# Designing a nanobody against a bacterial sulfotransferase

The target is a sulfotransferase family protein from Alphaproteobacteria.

Target sequence: MILSFAHRFIFVRGRKVAGTSLEIALSTICGPDDIIPPMIAVDERRRQDMNGRCGNYSDFPAFEAAYRTLVRETPFEQLHRLAPPASRYSAHMSLAAIIRERGGALDGFRVVVAQRCPYARVLSALNMVNAFDAYRRGGEMRDDVATLPALFDRALARGTLHALRNIDLYRDPDGARTATVIRYEQLQAGLDGFLDEIGYAGRITVPHAKKGLMANELDPAALLRPDQIAVIGTLFADEFETFGYPRL

Starting nanobody, numbered sequentially: EVQLLESGGGEVQPGGSLRLSCAASGFTISLSSMHWYRQAPGKQREWVSTIYPSGSTSYASSVKGRFTISRDNAKNTLYLQMSSLRAEDTAVYYCAKWMVIPGTNKLGFYWGQGTLVTVKP

A model of the two together, with the target as the first chain:
Amino acid sequence: MILSFAHRFIFVRGRKVAGTSLEIALSTICGPDDIIPPMIAVDERRRQDMNGRCGNYSDFPAFEAAYRTLVRETPFEQLHRLAPPASRYSAHMSLAAIIRERGGALDGFRVVVAQRCPYARVLSALNMVNAFDAYRRGGEMRDDVATLPALFDRALARGTLHALRNIDLYRDPDGARTATVIRYEQLQAGLDGFLDEIGYAGRITVPHAKKGLMANELDPAALLRPDQIAVIGTLFADEFETFGYPRL
Amino acid sequence: EVQLLESGGGEVQPGGSLRLSCAASGFTISLSSMHWYRQAPGKQREWVSTIYPSGSTSYASSVKGRFTISRDNAKNTLYLQMSSLRAEDTAVYYCAKWMVIPGTNKLGFYWGQGTLVTVKP
Repeated sequence: MILSFAHRFIFVRGRKVAGTSLEIALSTICGPDDIIPPMIAVDERRRQDMNGRCGNYSDFPAFEAAYRTLVRETPFEQLHRLAPPASRYSAHMSLAAIIRERGGALDGFRVVVAQRCPYARVLSALNMVNAFDAYRRGGEMRDDVATLPALFDRALARGTLHALRNIDLYRDPDGARTATVIRYEQLQAGLDGFLDEIGYAGRITVPHAKKGLMANELDPAALLRPDQIAVIGTLFADEFETFGYPRL
Repeated sequence: EVQLLESGGGEVQPGGSLRLSCAASGFTISLSSMHWYRQAPGKQREWVSTIYPSGSTSYASSVKGRFTISRDNAKNTLYLQMSSLRAEDTAVYYCAKWMVIPGTNKLGFYWGQGTLVTVKP
């Protein structure tokens, strides 16, 4: 998440929507008092390389500065050993939780979110699990589409697919605010449009989102069983309807 | 095109009952969270009730036990059954859908035109 006082916006970071890349991009225009929680060290280094800000997320400014120094000075191959410090603001903090944390002092703030086709988000999440499992066994991260149906069944049995419901993060508890939606499928144009809305004259190139499975015109029906597609249709029914994504 | 058309408002005595309807078109109400809101004269719009795609319901504490939200999926119509009406229930009642507003990149409530409920003193 980002809470920008300089530009008067709230960025709510959804899952599997290039949210890290958007947060890095938006952090480059943030002011010194803006609330910008830490990322995992690899992503924090990417943010530092783009001159993005990070801070104001705890009661301990010296501890925040120490993390920025550790990330800057640690060799890239060792960054995975660093843990982000404690923050009052979580990476995927809901809009309702952000407003509650600030005690309603956010009147007139614009809200910005990203969204992506629910089928594509599920596939992205399953592929990330597959790549992480390979890495943990001492192998390289890889895309392996043949395992996706089995990974889906495991994720469903564990109840982890429900955590991908970005709509639960974006709901305004008061119904008073509209949010600007940046569509993953038009990510750069969406960011440019948001910068225009807030009156920012500059442009920011979004850091490259991971394009593995998604770069090749993926057909969810070719990668998952019909019963698994039907489960996605049910689990994310309100997202398809609310954001206007087509169902299979 | 998305449309929400409220009806069933009118004047009623205290303790009376009314049934509000919201005819929906351009989408399937059973696939959406659907809402009732109300706005009393000189006050902010307030939440009344929600029905989720699952059929689960929730209510504001001020109306719980007196109001019932329901839908008819075949008619694509949302309802609010109001009973034990009080003077403080006098308001314009709106049905609402949380959605990306047609022709925009804005996520928010799409509102109907509203229907007036007046509970006489």

All structures and binding effects described here come from computational predictions of the complex, not from measurements.

## CDR3 and CDR1 along the target surface

The first design, H35E/K106N, written here as H35→E/K106→N, is predicted to be damaging relative to the start. In CDR3, K106 forms a salt bridge with target E197 and a hydrogen bond with target T180, despite lying near the target's positive R110. The shorter, uncharged asparagine loses both bonds, and a new salt bridge from E35 in CDR1 to target R171 apparently cannot compensate.

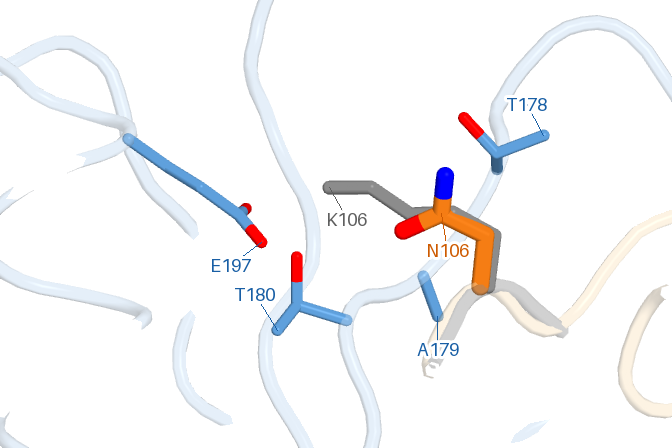
K106→N near target T180 and E197, with the old side chain gray, the new one orange and target residues blue. Throughout, dashed lines are the polar contacts of just the one model drawn; the text follows the consensus of the predictions, so the two can differ.

S33→Y/K106→D is predicted to be strongly deleterious. No reliable binding arrangement emerges, so any explanation is tentative. Aspartate could repel target E197, while tyrosine adds bulk where S33 only grazed target R171.

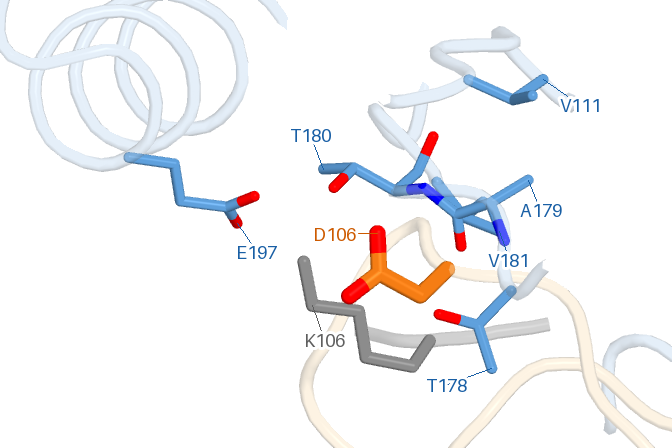
K106→D, overlaid on the starting pose, near target T180 and E197.

The conservative pair L31→I/V100→I is predicted to be neutral. In CDR1, I31 rests against target E241, which also gains a hydrogen bond from binder S32. In CDR3, I100 touches target V181 as well as F243 but loses a backbone hydrogen bond to target T242. These changes may cancel, and the start remains the running best.

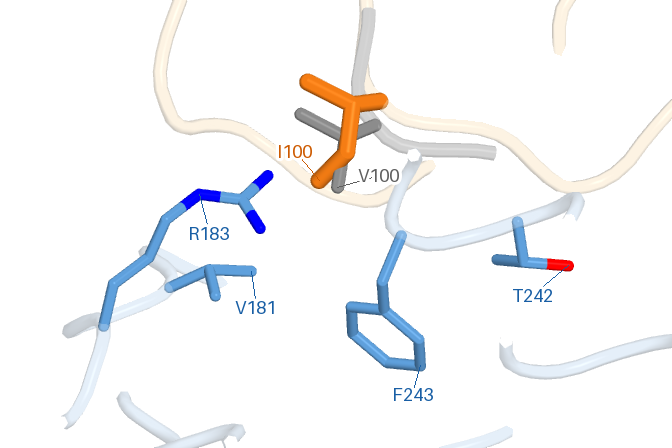
V100→I among target V181, T242 and F243.

S32→K/L107→V is predicted to be tolerated, with no clear gain, and is not kept. K32 hydrogen-bonds to target T242. V107 preserves the backbone bond to target A179, while its packing moves from target F243 to A179 and V181, apparently an even exchange of nonpolar contacts.

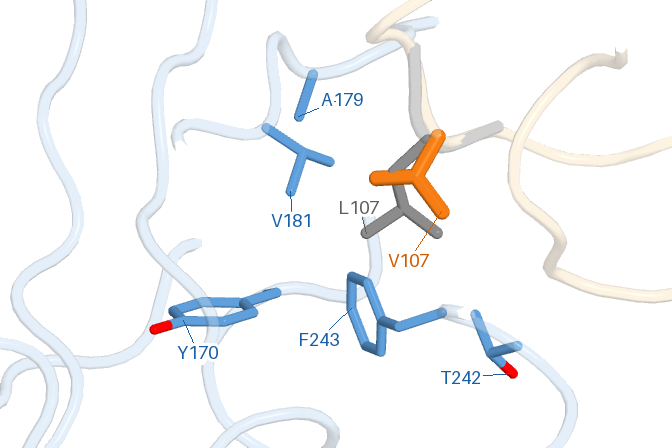
L107→V beside target A179, V181 and F243.

Combining F27→H/K106→M is predicted to be deleterious. Methionine lies against target T178 and A179 but cannot reproduce lysine's polar bonds. CDR1 gains hydrogen bonds, including one from H27 to target E241, yet the design falls behind. This suggests that a long side chain at 106 is not enough without the charge.

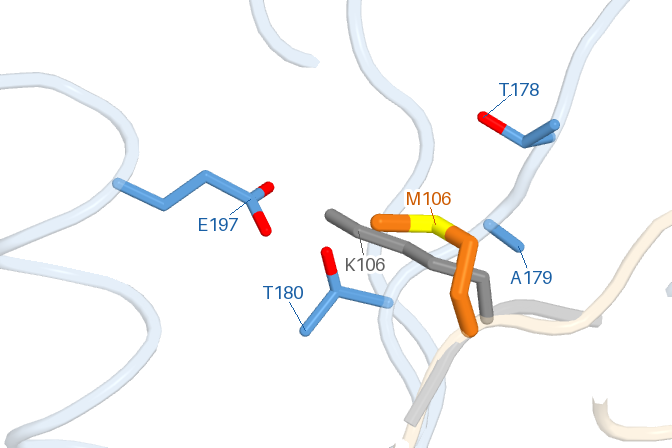
K106→M near target T178, A179, T180 and E197.

L31→S/K106→V is predicted to be damaging. S31 gains hydrogen bonds to target R247 and the backbone of target D238. V106, however, keeps only packing against target T178, so the missing lysine is again the likely cost.

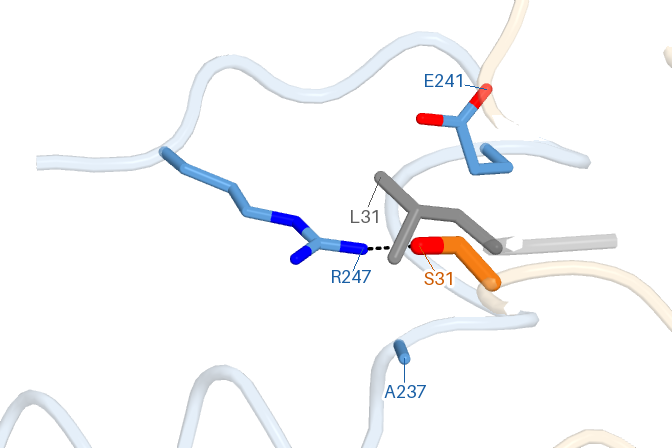
L31→S beside target A237, E241 and R247.

## Target E241 and the far end of CDR3

F27→R/Y52→R is predicted to be beneficial and becomes the running best. Where phenylalanine merely brushed target E241, R27 forms a salt bridge with it and a hydrogen bond to its backbone, chemistry that suits an acidic site. The backbone of binder T28 also bonds to that glutamate. Position 52 in CDR2 has no consistent contact before or after, but the paired mutations prevent crediting R27 alone.

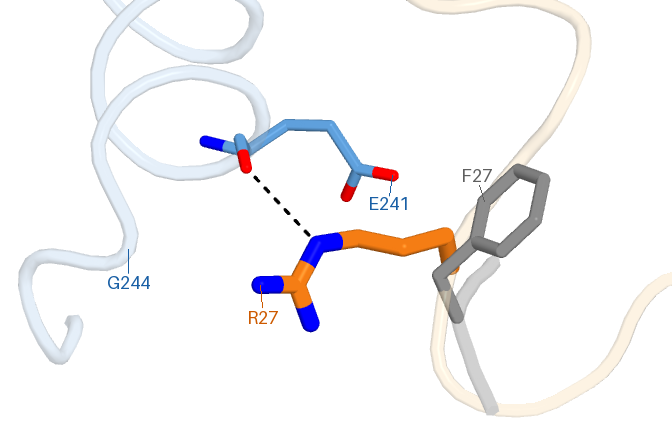
F27→R next to target E241 and G244.

On this new background, R27→S/N105→L is predicted to be severely damaging. Serine gives up arginine's bonds to target E241, whereas L105 keeps the backbone hydrogen bond to target V181. The loss at 27 is the more visible explanation, though leucine may carry its own cost.

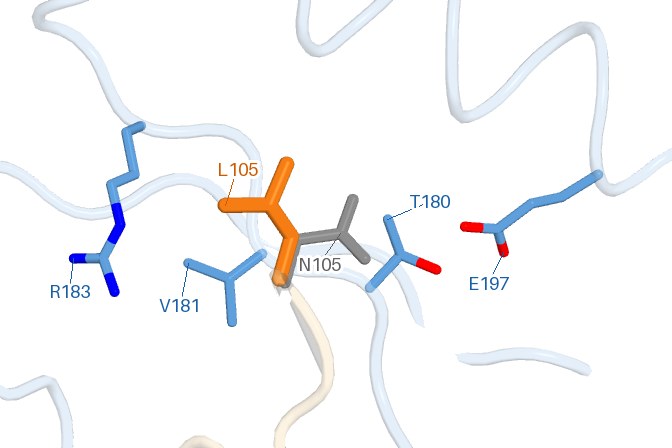
N105→L near target T180, V181 and R183.

The single mutation F109→L is predicted to be advantageous and is carried forward. Phenylalanine lay against target G175, which leucine hardly reaches. Elsewhere, binder T28 gains a hydrogen bond to target E241 and binder L31 meets target D238, although R27 loses its salt bridge. The benefit belongs to this mutation, perhaps because a smaller side chain lets the nanobody settle differently.

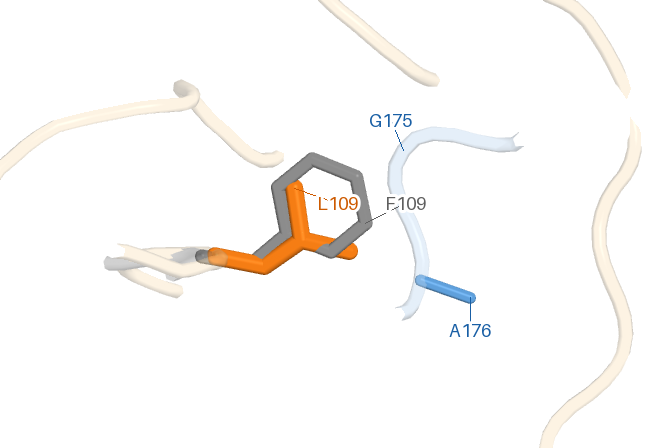
F109→L beside target G175 and A176.

K106→V/L109→S is predicted to be highly deleterious. Valine forfeits the bonds to target T180 and E197, while serine, like leucine, only skims target G175. The nanobody shifts, and its R27 and T28 lose hydrogen bonds to target E241, suggesting that changes in CDR3 can unsettle CDR1.

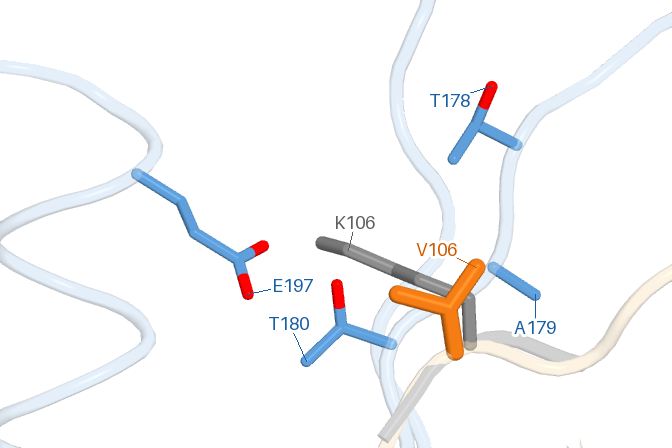
K106→V near target T178, T180 and E197.

For L107→I/L109→V, the effect is predicted to be strongly damaging. I107 keeps its backbone bond and adds packing against target A179 and V181, and V109 touches target G175. In CDR1, R27 and T28 lose bonds to target E241 while residues 31 to 33 gain others. These contacts do not readily explain so large a decline.

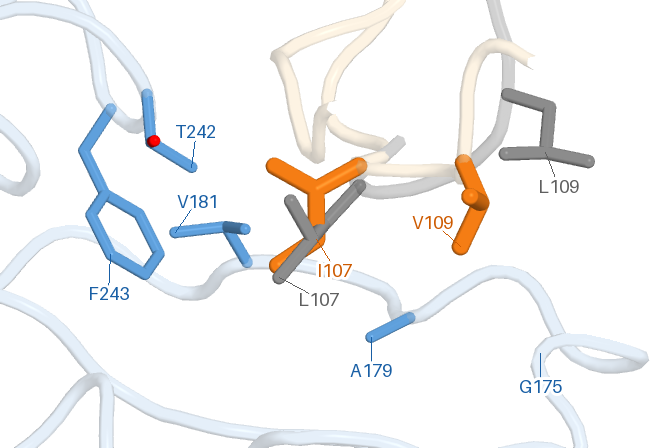
L107→I/L109→V with target G175, A179, V181 and F243.

## Around target D238, T242 and F243

H35→N/V100→L is predicted to be deleterious. Neither residue at 35 makes a consistent contact here. L100 retains the backbone bond to target T242 and contact with F243, but trades packing on target T242 for V181. Binder T28 also loses a hydrogen bond to target E241, and the cause of the decline remains unclear.

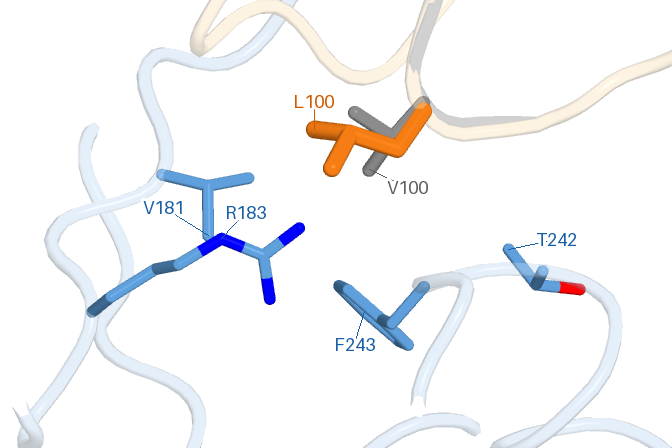
V100→L among target V181, T242 and F243.

R27→F/M99→I is predicted to be advantageous, giving a new running best. The restored phenylalanine scarcely meets target E241, and position 99 stays marginal to target T242. CDR1 instead changes its attachment: bonds from 27 and 28 disappear, L31 and S33 hydrogen-bond to target D238, and S32 bonds to target E241. I99 might influence loop shape, but the same new bonds appear with L107→I/L109→V, so they cannot by themselves explain the gain.

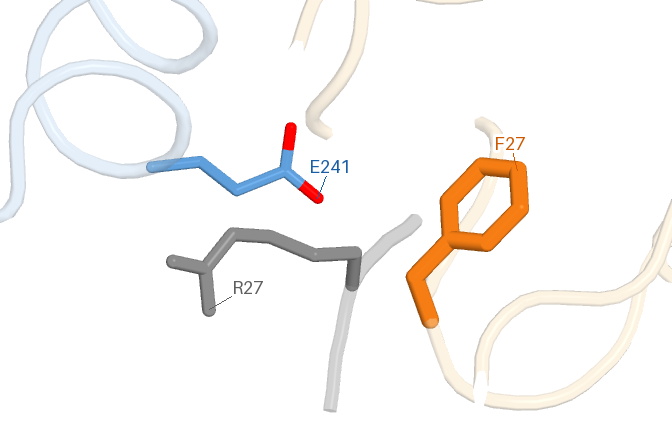
R27→F next to target E241.

The pair P53→I/V100→I is predicted to be damaging. In CDR2, I53 keeps proline's contacts with target A237 and D238 and also reaches target R165. However, I100 loses packing against target T242, and binder S32 loses its bond to target E241. Since V100→I is tolerated in an earlier pairing, losing proline's rigidity is a plausible, unproven cause.

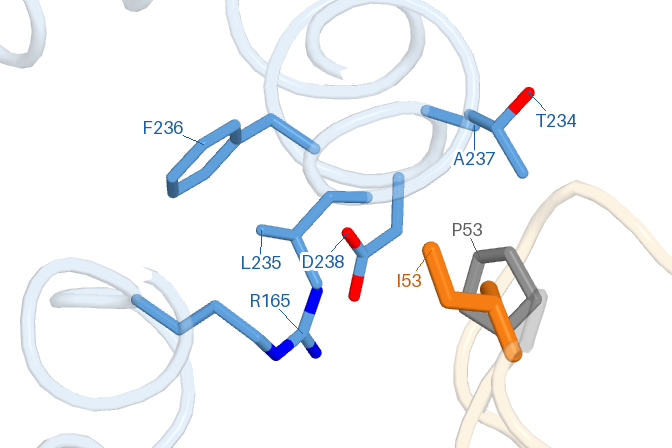
P53→I near target R165, A237 and D238.

## CDR3 against the target's loop and strand

K106→G/G108→H is predicted to be severely deleterious. Glycine removes the side chain that bonded to target T180 and E197, and histidine gains no real contact with target T178. The pose moves, and binder W98 loses packing against target I167, Y170 and T242. Relocating a flexible glycine may also reshape CDR3.

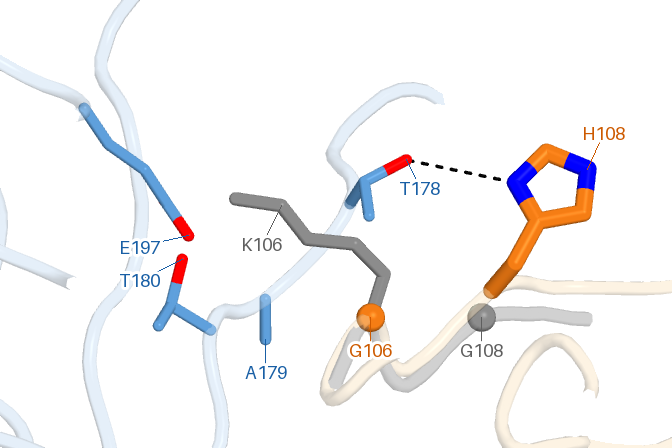
K106→G/G108→H near target T178, T180 and E197.

S32→N/W98→Y is predicted to be neutral, leaving the running best in place. Tyrosine keeps contact with target R171 and replaces tryptophan's broader packing with hydrogen bonds to target D172 and T242. N32 touches target E241 without serine's hydrogen bond, and binder K97 loses its salt bridge to that residue. Gains and losses appear to balance.

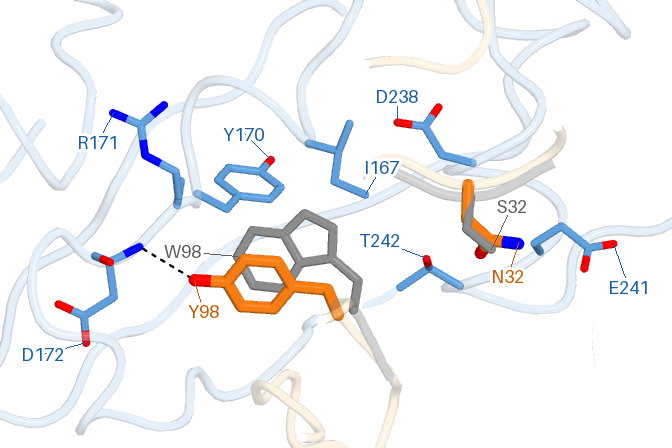
S32→N/W98→Y with target Y170, R171, D172, E241 and T242.

## The interface as a whole

The best design overall carries Y52→R/M99→I/F109→L, a combination predicted to be strongly beneficial relative to the start, with a confidently modelled interface.

Final sequence: EVQLLESGGGEVQPGGSLRLSCAASGFTISLSSMHWYRQAPGKQREWVSTIRPSGSTSYASSVKGRFTISRDNAKNTLYLQMSSLRAEDTAVYYCAKWIVIPGTNKLGLYWGQGTLVTVKP

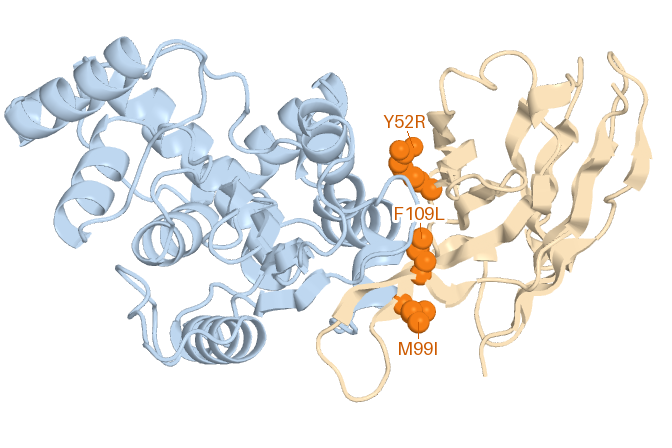
The final complex, with the target pale blue, the binder pale orange and Y52→R/M99→I/F109→L as orange spheres.

The predictions favor a CDR3 that pairs with the target's strand, with backbone bonds from binder 105 and 107 to target V181 and A179. Between them, they favor lysine at 106, reaching target T180 and E197. Every design replacing it fares worse, although each also carries a second mutation.

Around this strand, the favored binder has nonpolar V100 and L107 against target F243 and an aromatic residue at 98 against target R171. Leucine is preferred to phenylalanine at 109, but designs with the still smaller serine or valine fare much worse alongside their partner mutations.

The target's acidic residues are met by polar partners: binder S32 and K97 at target E241, S33 at target D238, and R52, which in the final model forms a salt bridge with target D168. Arginine at 27 is dispensable in that arrangement. The predictions argue for keeping P53, against removing or reversing the charge at 106, and against assuming that extra contacts make a better design.